Target, a bacterial DUF3788 family protein: MPDGFHGSKEEWEKLEAPLVEIDELLQNFARENNMKLVKNYHNWPCRHLRWIKDIPKLIEIALEDKELMTFRVWICTFHDIEQKRFWKHATLKSNVSFPEIRDNLAEILADSKKMLESWSAKGLKFAGEINK

Starting antibody Fv: VH: DVQLQESGPSLVKPSQTLSLTCSVTGDSITSDAWSWIRKFPGNRLEYMGYVDYDGDTYYNPSLKSRISITRDTSKNQYYLDLNSVTTEDTATYYCANLGLVYWGQGTLVTVSA VL: DIVLTQSPATLSVTPGNSVSLSCRASQSVHWFLHWYQQKSHESPRLLIKYADERESGIPSRFRGRGRGTRFRLSINSVETEDFGMYFCQQSLQLPLTFGGGTKLEIK

Modelled complex:
Amino acid sequence: MPDGFHGSKEEWEKLEAPLVEIDELLQNFARENNMKLVKNYHNWPCRHLRWIKDIPKLIEIALEDKELMTFRVWICTFHDIEQKRFWKHATLKSNVSFPEIRDNLAEILADSKKMLESWSAKGLKFAGEINK
Amino acid sequence: DVQLQESGPSLVKPSQTLSLTCSVTGDSITSDAWSWIRKFPGNRLEYMGYVDYDGDTYYNPSLKSRISITRDTSKNQYYLDLNSVTTEDTATYYCANLGLVYWGQGTLVTVSA
Amino acid sequence: DIVLTQSPATLSVTPGNSVSLSCRASQSVHWFLHWYQQKSHESPRLLIKYADERESGIPSRFRGRGRGTRFRLSINSVETEDFGMYFCQQSLQLPLTFGGGTKLEIK
């Protein structure tokens, strides 16, 4: 449980439990692709796969609605050099059940990596959601 | 250090075009994207749009066909044109980089008959 | 558009006391939420970027927290130079949007 979580340990464990189920698969994918697995950024149930290819990139799988226990897949590349903030991001899945993530995890990770690596640092700007 | 300075008229009549210049010093305008923001009476801030380092633009849909942002890289300046103004366009206008880290001083533009 | 709602609209405080300002987003902005200070007759000044990272030169009495839809700016032991307007701003999607502001004034 992150120190900044506003809730009980029992509530945290319930909210994070689906993500814990896929942690071994995420760790394997991260190792195979020279990525870093970061957990629970900003005290929220989420997993980031982070790497640098040209510019920093991340894949986020996160709890979206704690009442419905729905999840999102979100990808982001960003460039924060000398107080110039350029980024590009897309929501690939929104408000989906955890089994939809789990049962398609390999495809989700591969597609996310491919899409992020197709984004060039040259001409990077706000793009909003790409896969609407 | 990057510095931005707005210039232009302080009074514009309804139906005219509001035209402002932002002069940038300490960096080339081709190395960033550059924004216009306005603050209405009552402290409401509105992001208007940007021109990027390739010369491509983004405009807030609320301003649609009324707004144009252009630049002159040889003068290291970029510009705001806002067409067909009304009294609702009375505001303090700021230039800033896209990250909204560097801001000009702001210039009050009053739209009045 | 992502709507940012700040509360309270005005906050009166005696110097030396601590305050907390709220910003709520109409939809998740992840951590792409920033805080600005604007004093009378000045341009906005970036205080906190990405929810909790202080901009260079900002005193440690300013602290940000939150993610998603709920954010707070704390000012411990308010100093006389802290009075003015405070805005939150999201950078997740275009158009960039600002909160309506909180006026911090002397009690």

The site spans target strands bearing Glu60, Glu64, Arg72, Trp74, Lys84, Phe86 and His89, and loops bearing Tyr41 to Trp44, Lys125 and Phe126. Antibody residues are marked HC (heavy chain) or LC (light chain) and numbered sequentially along each chain; unmarked residues belong to the target. At the start, LC CDR-L1 lies against His42, Glu60 and Trp74, while HC aspartates pair with Lys84 and Lys125.

All structures and binding effects here are computed, and none comes from an experiment. Each design is compared with the parent sequence, meaning the best so far, which changes only when a design improves on it.

Problem: What happens with phenylalanine in place of HC Tyr58 (CDR-H2) and glutamate in place of LC Gln93 (CDR-L3)?

Solution: Predicted affinity rises, and both replacements enter the parent sequence. HC position 58 makes no lasting contact either way, but LC Glu93 reaches His89 and Gly128, where the glutamine had no steady partner. LC His30 gains a hydrogen bond to Trp74, while some packing on Arg85, Phe86 and Trp87 is lost. The glutamate is the likelier contributor, though neither replacement is tested alone.

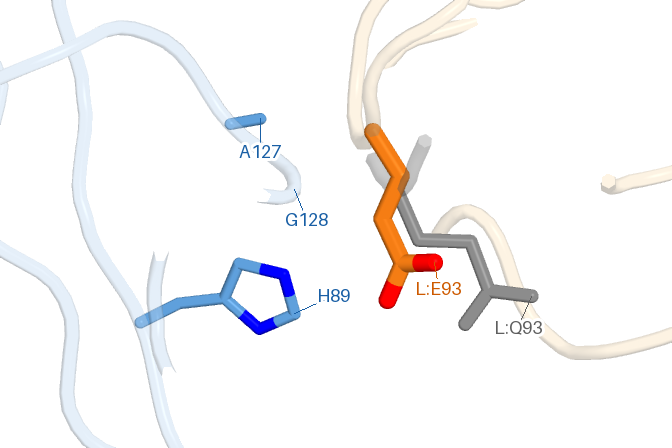
Glutamate in place of LC Gln93 near His89, Ala127 and Gly128, with the old side chain gray, the new one orange and target residues blue. Dashes in these pictures mark polar contacts in a single prediction; the text follows the consensus of the predictions, so the two can differ.

Problem: How does glutamine in place of LC Leu92 (CDR-L3) fare?

Solution: It comes out far behind in the prediction. The leucine packs against His89 and hydrogen-bonds to Trp87 through its backbone; with glutamine, the complex cannot be modelled reliably. A polar amide may suit this aromatic patch poorly.

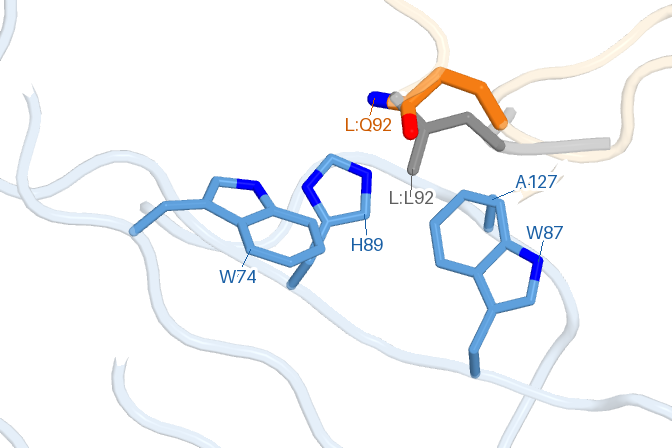
Glutamine in place of LC Leu92, with Trp74, Trp87 and His89.

Problem: What follows from phenylalanine in place of LC His30 (CDR-L1) and isoleucine in place of LC Leu92?

Solution: The design underperforms in silico. LC Phe30 still lies against Arg72 and Trp74 but cannot form the histidine's hydrogen bond to Trp74. LC Ile92 keeps the packing on His89, and its backbone bond moves there from Trp87. Despite new CDR-H1 bonds to Lys84, the balance is unfavorable, perhaps through loss of the polar ring, although the replacements cannot be separated.

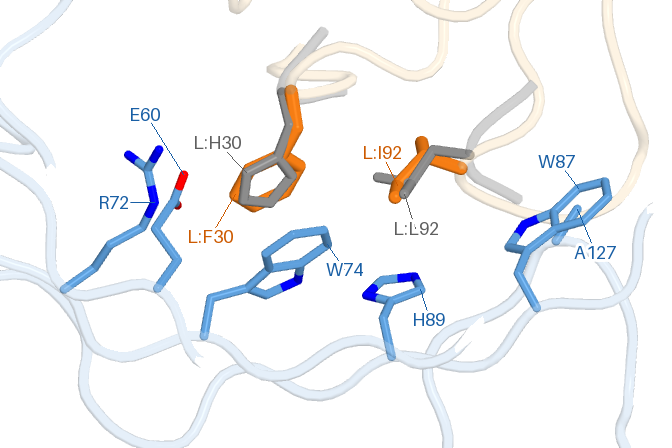
Phenylalanine in place of LC His30 and isoleucine in place of LC Leu92, with Arg72, Trp74, Trp87 and His89.

Problem: What is the effect of aspartate in place of HC Tyr53 (CDR-H2)?

Solution: Predicted affinity is about level, so the parent sequence stays. The tyrosine's packing on Phe86 goes, and the aspartate only grazes Lys125. HC Leu98 picks up Phe86, which may compensate.

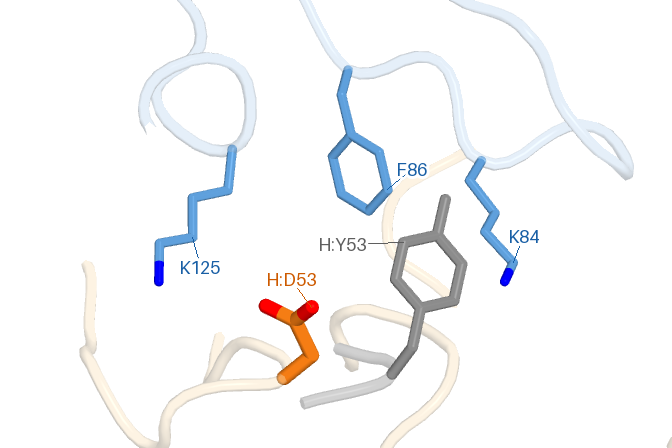
Aspartate in place of HC Tyr53, with Lys84, Phe86 and Lys125.

Problem: How does the complex respond to tyrosine in place of HC Leu98 (CDR-H3)?

Solution: The replacement is predicted to destabilize it. In this parent sequence the leucine just brushes Arg85, whereas tyrosine packs against Phe126 and the antibody shifts. The larger ring may fit only at the expense of the overall arrangement.

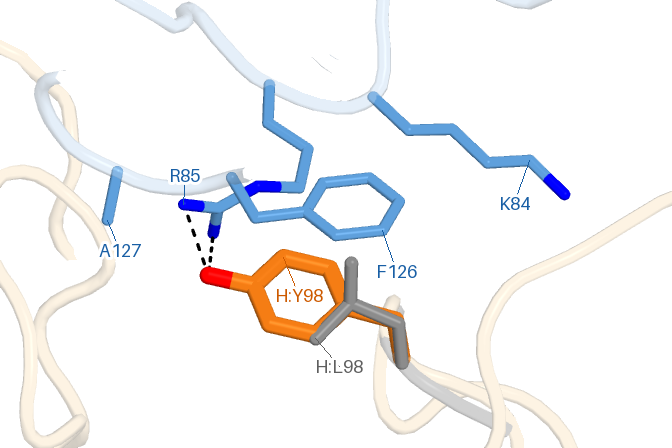
Tyrosine in place of HC Leu98, with Arg85 and Phe126.

Problem: What does glutamate in place of HC Asp32 (CDR-H1) do?

Solution: The prediction hardly moves. The longer side chain turns a glancing contact with Lys84 into packing, but forms no salt bridge, and is not kept.

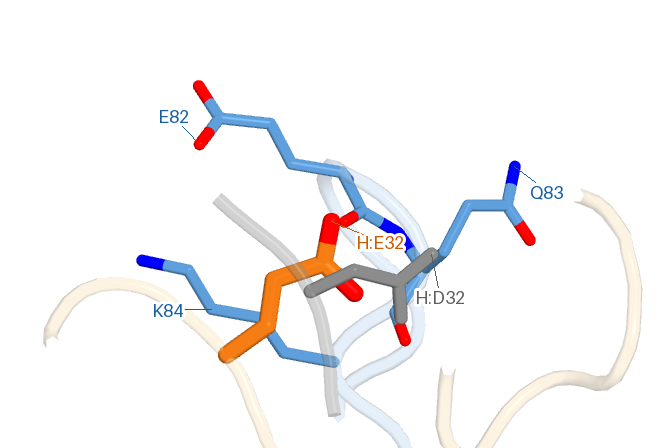
Glutamate in place of HC Asp32, with Gln83 and Lys84.

Problem: What happens with tryptophan in place of LC Ser28 (CDR-L1)?

Solution: Predicted affinity rises sharply, and this becomes the parent sequence. Serine has no steady partner, while the broad indole packs against Glu64 and Arg72, probably covering the nonpolar parts of their side chains. The antibody also settles differently: LC Asp52 hydrogen-bonds to Asn43, LC Glu53 meets His42, and LC Arg67 bonds to the Tyr41 backbone. LC His30 leaves Arg72 and LC Glu93 leaves His89. The benefit appears to combine new packing with a closer fit along the Tyr41 loop.

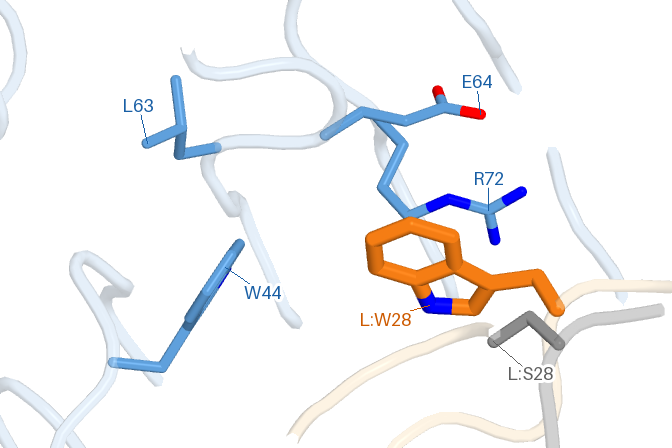
Tryptophan in place of LC Ser28, with Trp44, Leu63, Glu64 and Arg72.

Problem: How do isoleucine in place of LC Leu46 and tyrosine in place of LC Lys49, both in the framework, fare?

Solution: The design underperforms badly in silico. Neither position holds a steady target contact before or after, though the bond from LC Asp52 to Asn43 disappears. The contacts do not explain a loss this large.

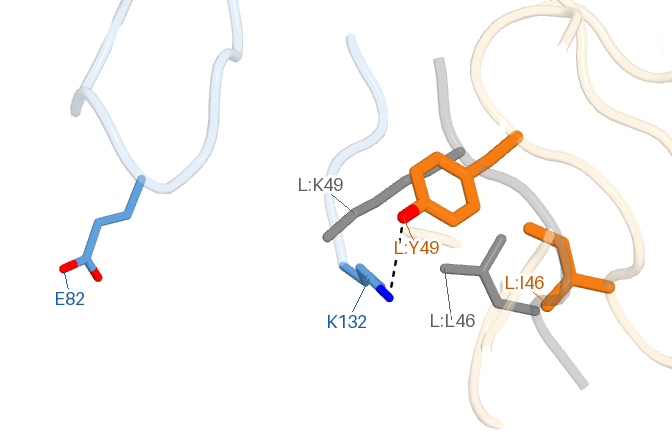
Isoleucine in place of LC Leu46 and tyrosine in place of LC Lys49, with Glu82 and Lys132.

Problem: What follows from asparagine in place of LC Leu46 and arginine in place of LC Tyr50 (CDR-L2)?

Solution: Predicted affinity falls. Both new side chains skim Asn131, and the arginine, like the tyrosine, only brushes His42. The antibody moves, with LC Glu93 regaining His89 and LC Asp52 losing its packing on His42. Disturbing the fit at that loop may be the cost, but either replacement could be responsible.

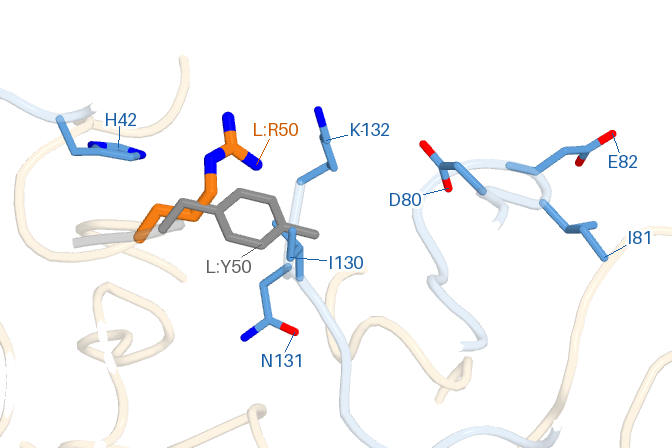
Arginine in place of LC Tyr50, with His42, Glu82 and Asn131.

Problem: What is the effect of glycine in place of HC Tyr53 and histidine in place of LC Lys49?

Solution: The design roughly ties with the parent sequence in the prediction and is set aside. HC Tyr53 gives up only a marginal contact with Lys84, and LC position 49 stays clear of the target. Neither original side chain seems essential.

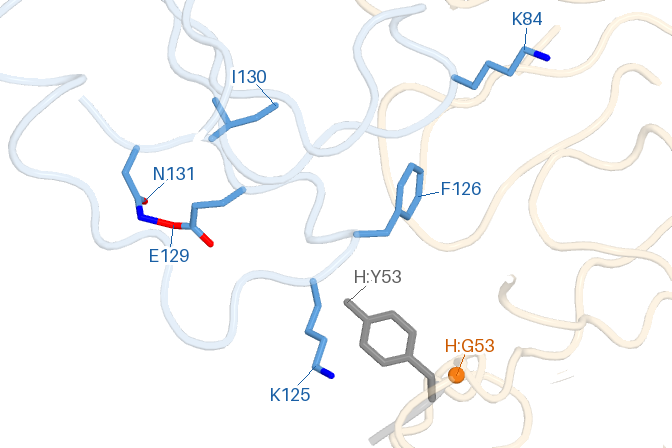
Glycine in place of HC Tyr53, with Lys84, Lys125 and Phe126.

Problem: How does the complex respond to tyrosine in place of LC Leu92?

Solution: It is predicted to be strongly destabilized. The tyrosine packs against Trp74 and His89 and hydrogen-bonds to Trp74, but the backbone bond to Trp87 is gone. The antibody shifts, losing the contacts with Tyr41, His42 and Asn43 that arrived with LC Trp28. Satisfying the hydroxyl may pull the binder away from that loop.

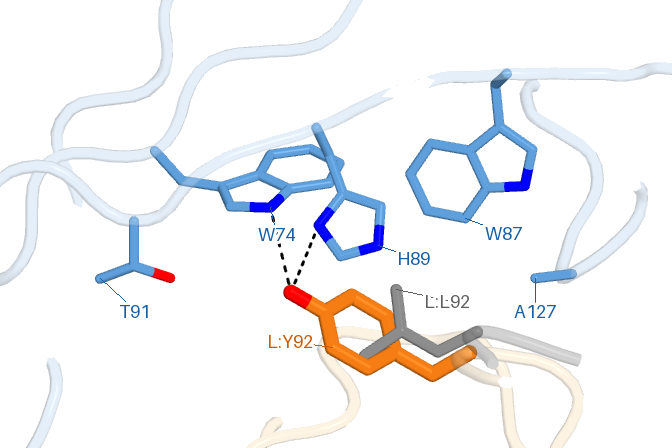
Tyrosine in place of LC Leu92, with Trp74, Trp87 and His89.

Problem: What happens with glutamate in place of HC Gly99 (CDR-H3) and phenylalanine in place of LC Leu92?

Solution: This design outperforms the parent sequence in silico, and both replacements are carried forward. LC Phe92 packs against Phe86 and His89, without the leucine's backbone bond to Trp87. HC Glu99 just reaches Arg85, where glycine had no steady contact. As the antibody shifts, LC Phe32 gains Phe86, while LC His30 loses its bond to Trp74 and LC Trp31 leaves Leu58. A ring lacking tyrosine's hydroxyl plausibly suits this aromatic cluster, but the glutamate may share the credit.

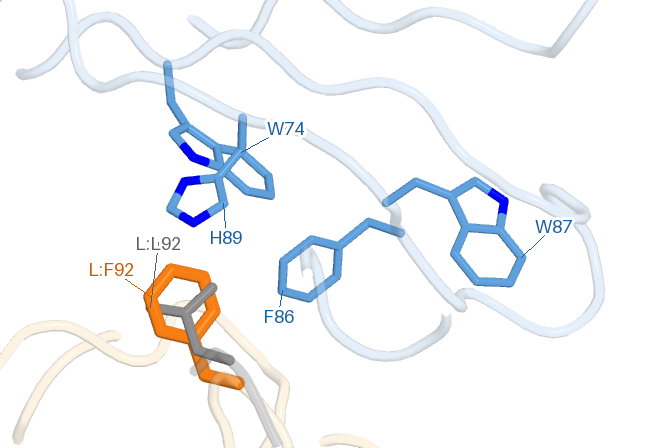
Phenylalanine in place of LC Leu92, with Trp74, Phe86, Trp87 and His89.

Problem: How do glutamate in place of HC Asp54 (CDR-H2) and lysine in place of HC Phe58 fare?

Solution: Predicted affinity is essentially unchanged, and neither is kept. The salt bridge from HC position 54 to Lys125 dwindles to a faint contact, and HC position 58 remains out of touch. Neighboring HC aspartates may be enough to hold Lys125.

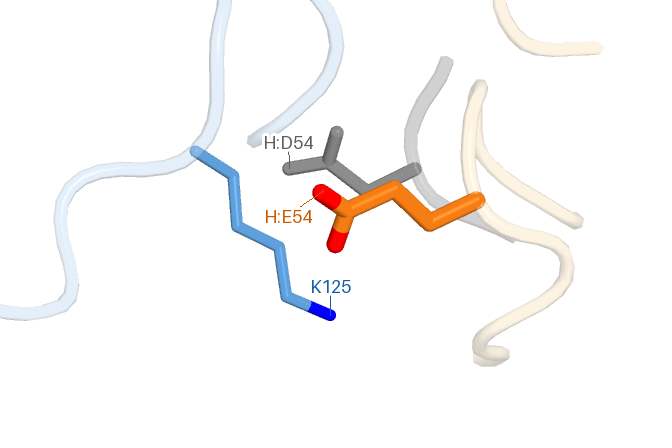
Glutamate in place of HC Asp54, with Lys125.

Problem: What follows from tryptophan in place of HC Asp54 and phenylalanine in place of LC His30?

Solution: Predicted affinity falls steeply. In the parent sequence, the aspartate pairs with Lys125, and the histidine hydrogen-bonds to Glu60 while resting on Trp74. The new side chains cannot supply those polar partnerships, and no dependable binding arrangement emerges. Either could be at fault, though LC Phe30 has now appeared in two losing designs.

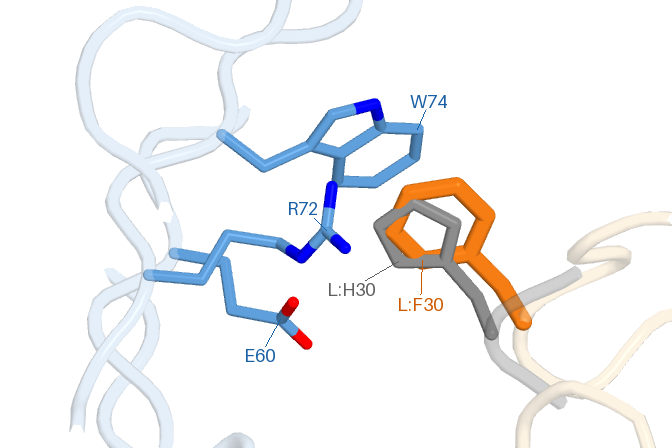
Phenylalanine in place of LC His30, with Glu60, Arg72 and Trp74.

Problem: What does lysine in place of HC Tyr53 do?

Solution: It comes out neither ahead nor behind in the prediction. The tyrosine has no stable contact in this parent sequence, and the lysine's packing on Phe126 brings no evident benefit. The position seems tolerant, and tyrosine stays.

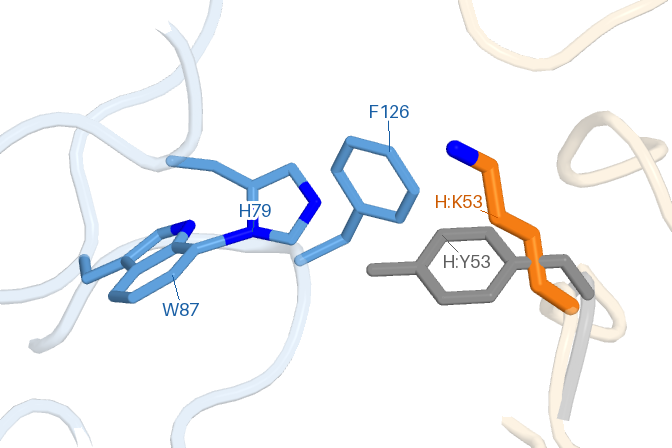
Lysine in place of HC Tyr53, with His79, Trp87 and Phe126.

Problem: What is the effect of phenylalanine in place of HC Leu98 and leucine in place of LC His30?

Solution: The design falls far behind in the prediction. HC Leu98 had packed on Phe126, and LC His30 had engaged Glu60 and Trp74; the altered antibody cannot be placed with any certainty. Extra bulk at HC position 98 and lost hydrogen bonding at LC position 30 both echo earlier losses, but their shares are unknown.

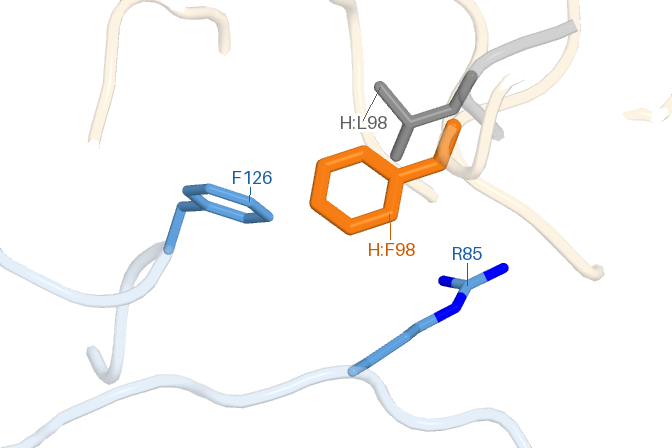
Phenylalanine in place of HC Leu98, with Arg85 and Phe126.

Problem: How does glutamate in place of HC Asp52 (CDR-H2) fare?

Solution: Predicted affinity holds steady, so the parent sequence stands. The salt bridge to Lys125 gives way to packing on Lys125 and Phe126 and hydrogen bonds to the backbone of Phe126 and Ala127. Nearby HC residues also gain packing on this loop, yet the exchange appears to be even.

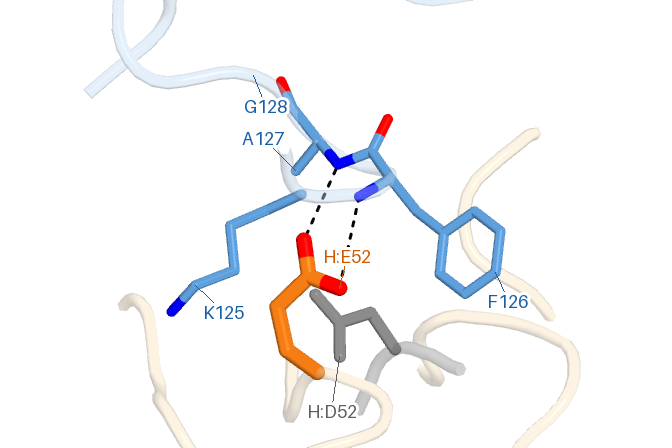
Glutamate in place of HC Asp52, with Lys125, Phe126 and Ala127.

The best design carries HC Phe58 and Glu99 with LC Trp28, Phe92 and Glu93. It comes out far ahead of the start in the prediction, and its interface is modelled with confidence.

Final sequence: VH: DVQLQESGPSLVKPSQTLSLTCSVTGDSITSDAWSWIRKFPGNRLEYMGYVDYDGDTFYNPSLKSRISITRDTSKNQYYLDLNSVTTEDTATYYCANLELVYWGQGTLVTVSA VL: DIVLTQSPATLSVTPGNSVSLSCRASQWVHWFLHWYQQKSHESPRLLIKYADERESGIPSRFRGRGRGTRFRLSINSVETEDFGMYFCQQSFELPLTFGGGTKLEIK

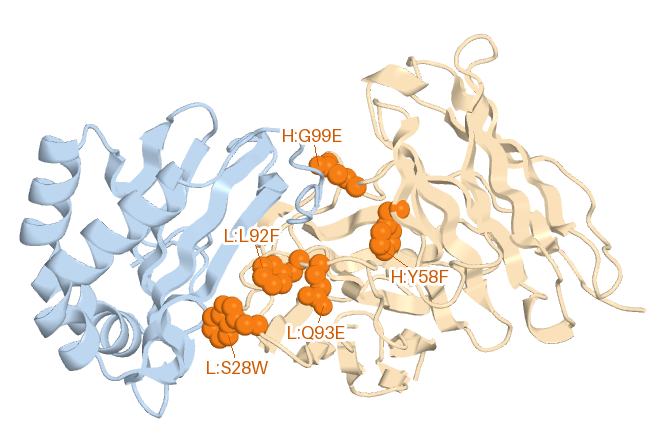
The whole final complex, with the target pale blue, the binder pale orange and side chains that differ from the start as orange spheres.

Against this target, the predictions favor an interface carried mainly by the light chain. The clearest gain is tryptophan at LC position 28, covering Glu64 and Arg72. Beside it, they favor keeping LC His30 for its hydrogen bond to Glu60 and LC Trp31 against Tyr41, His42, His48 and Trp74. LC position 92 appears to want a nonpolar side chain against His89, with phenylalanine also reaching Phe86. Polar LC Asp52, Glu53 and Arg67 hold the Tyr41 to Trp44 loop, and LC Arg67 also pairs with Glu60.

On the heavy chain, the favored design keeps HC Leu98 against Phe126 and acidic side chains at HC positions 52, 54 and 56 around Lys125, while HC position 53 accepts varied chemistry. The predictions argue against glutamine or tyrosine at LC position 92 and tyrosine at HC position 98. From paired replacements only, they also discourage nonpolar residues at LC position 30, phenylalanine at HC position 98 and changes to LC Leu46. Added contacts are not enough when they cost the fit elsewhere.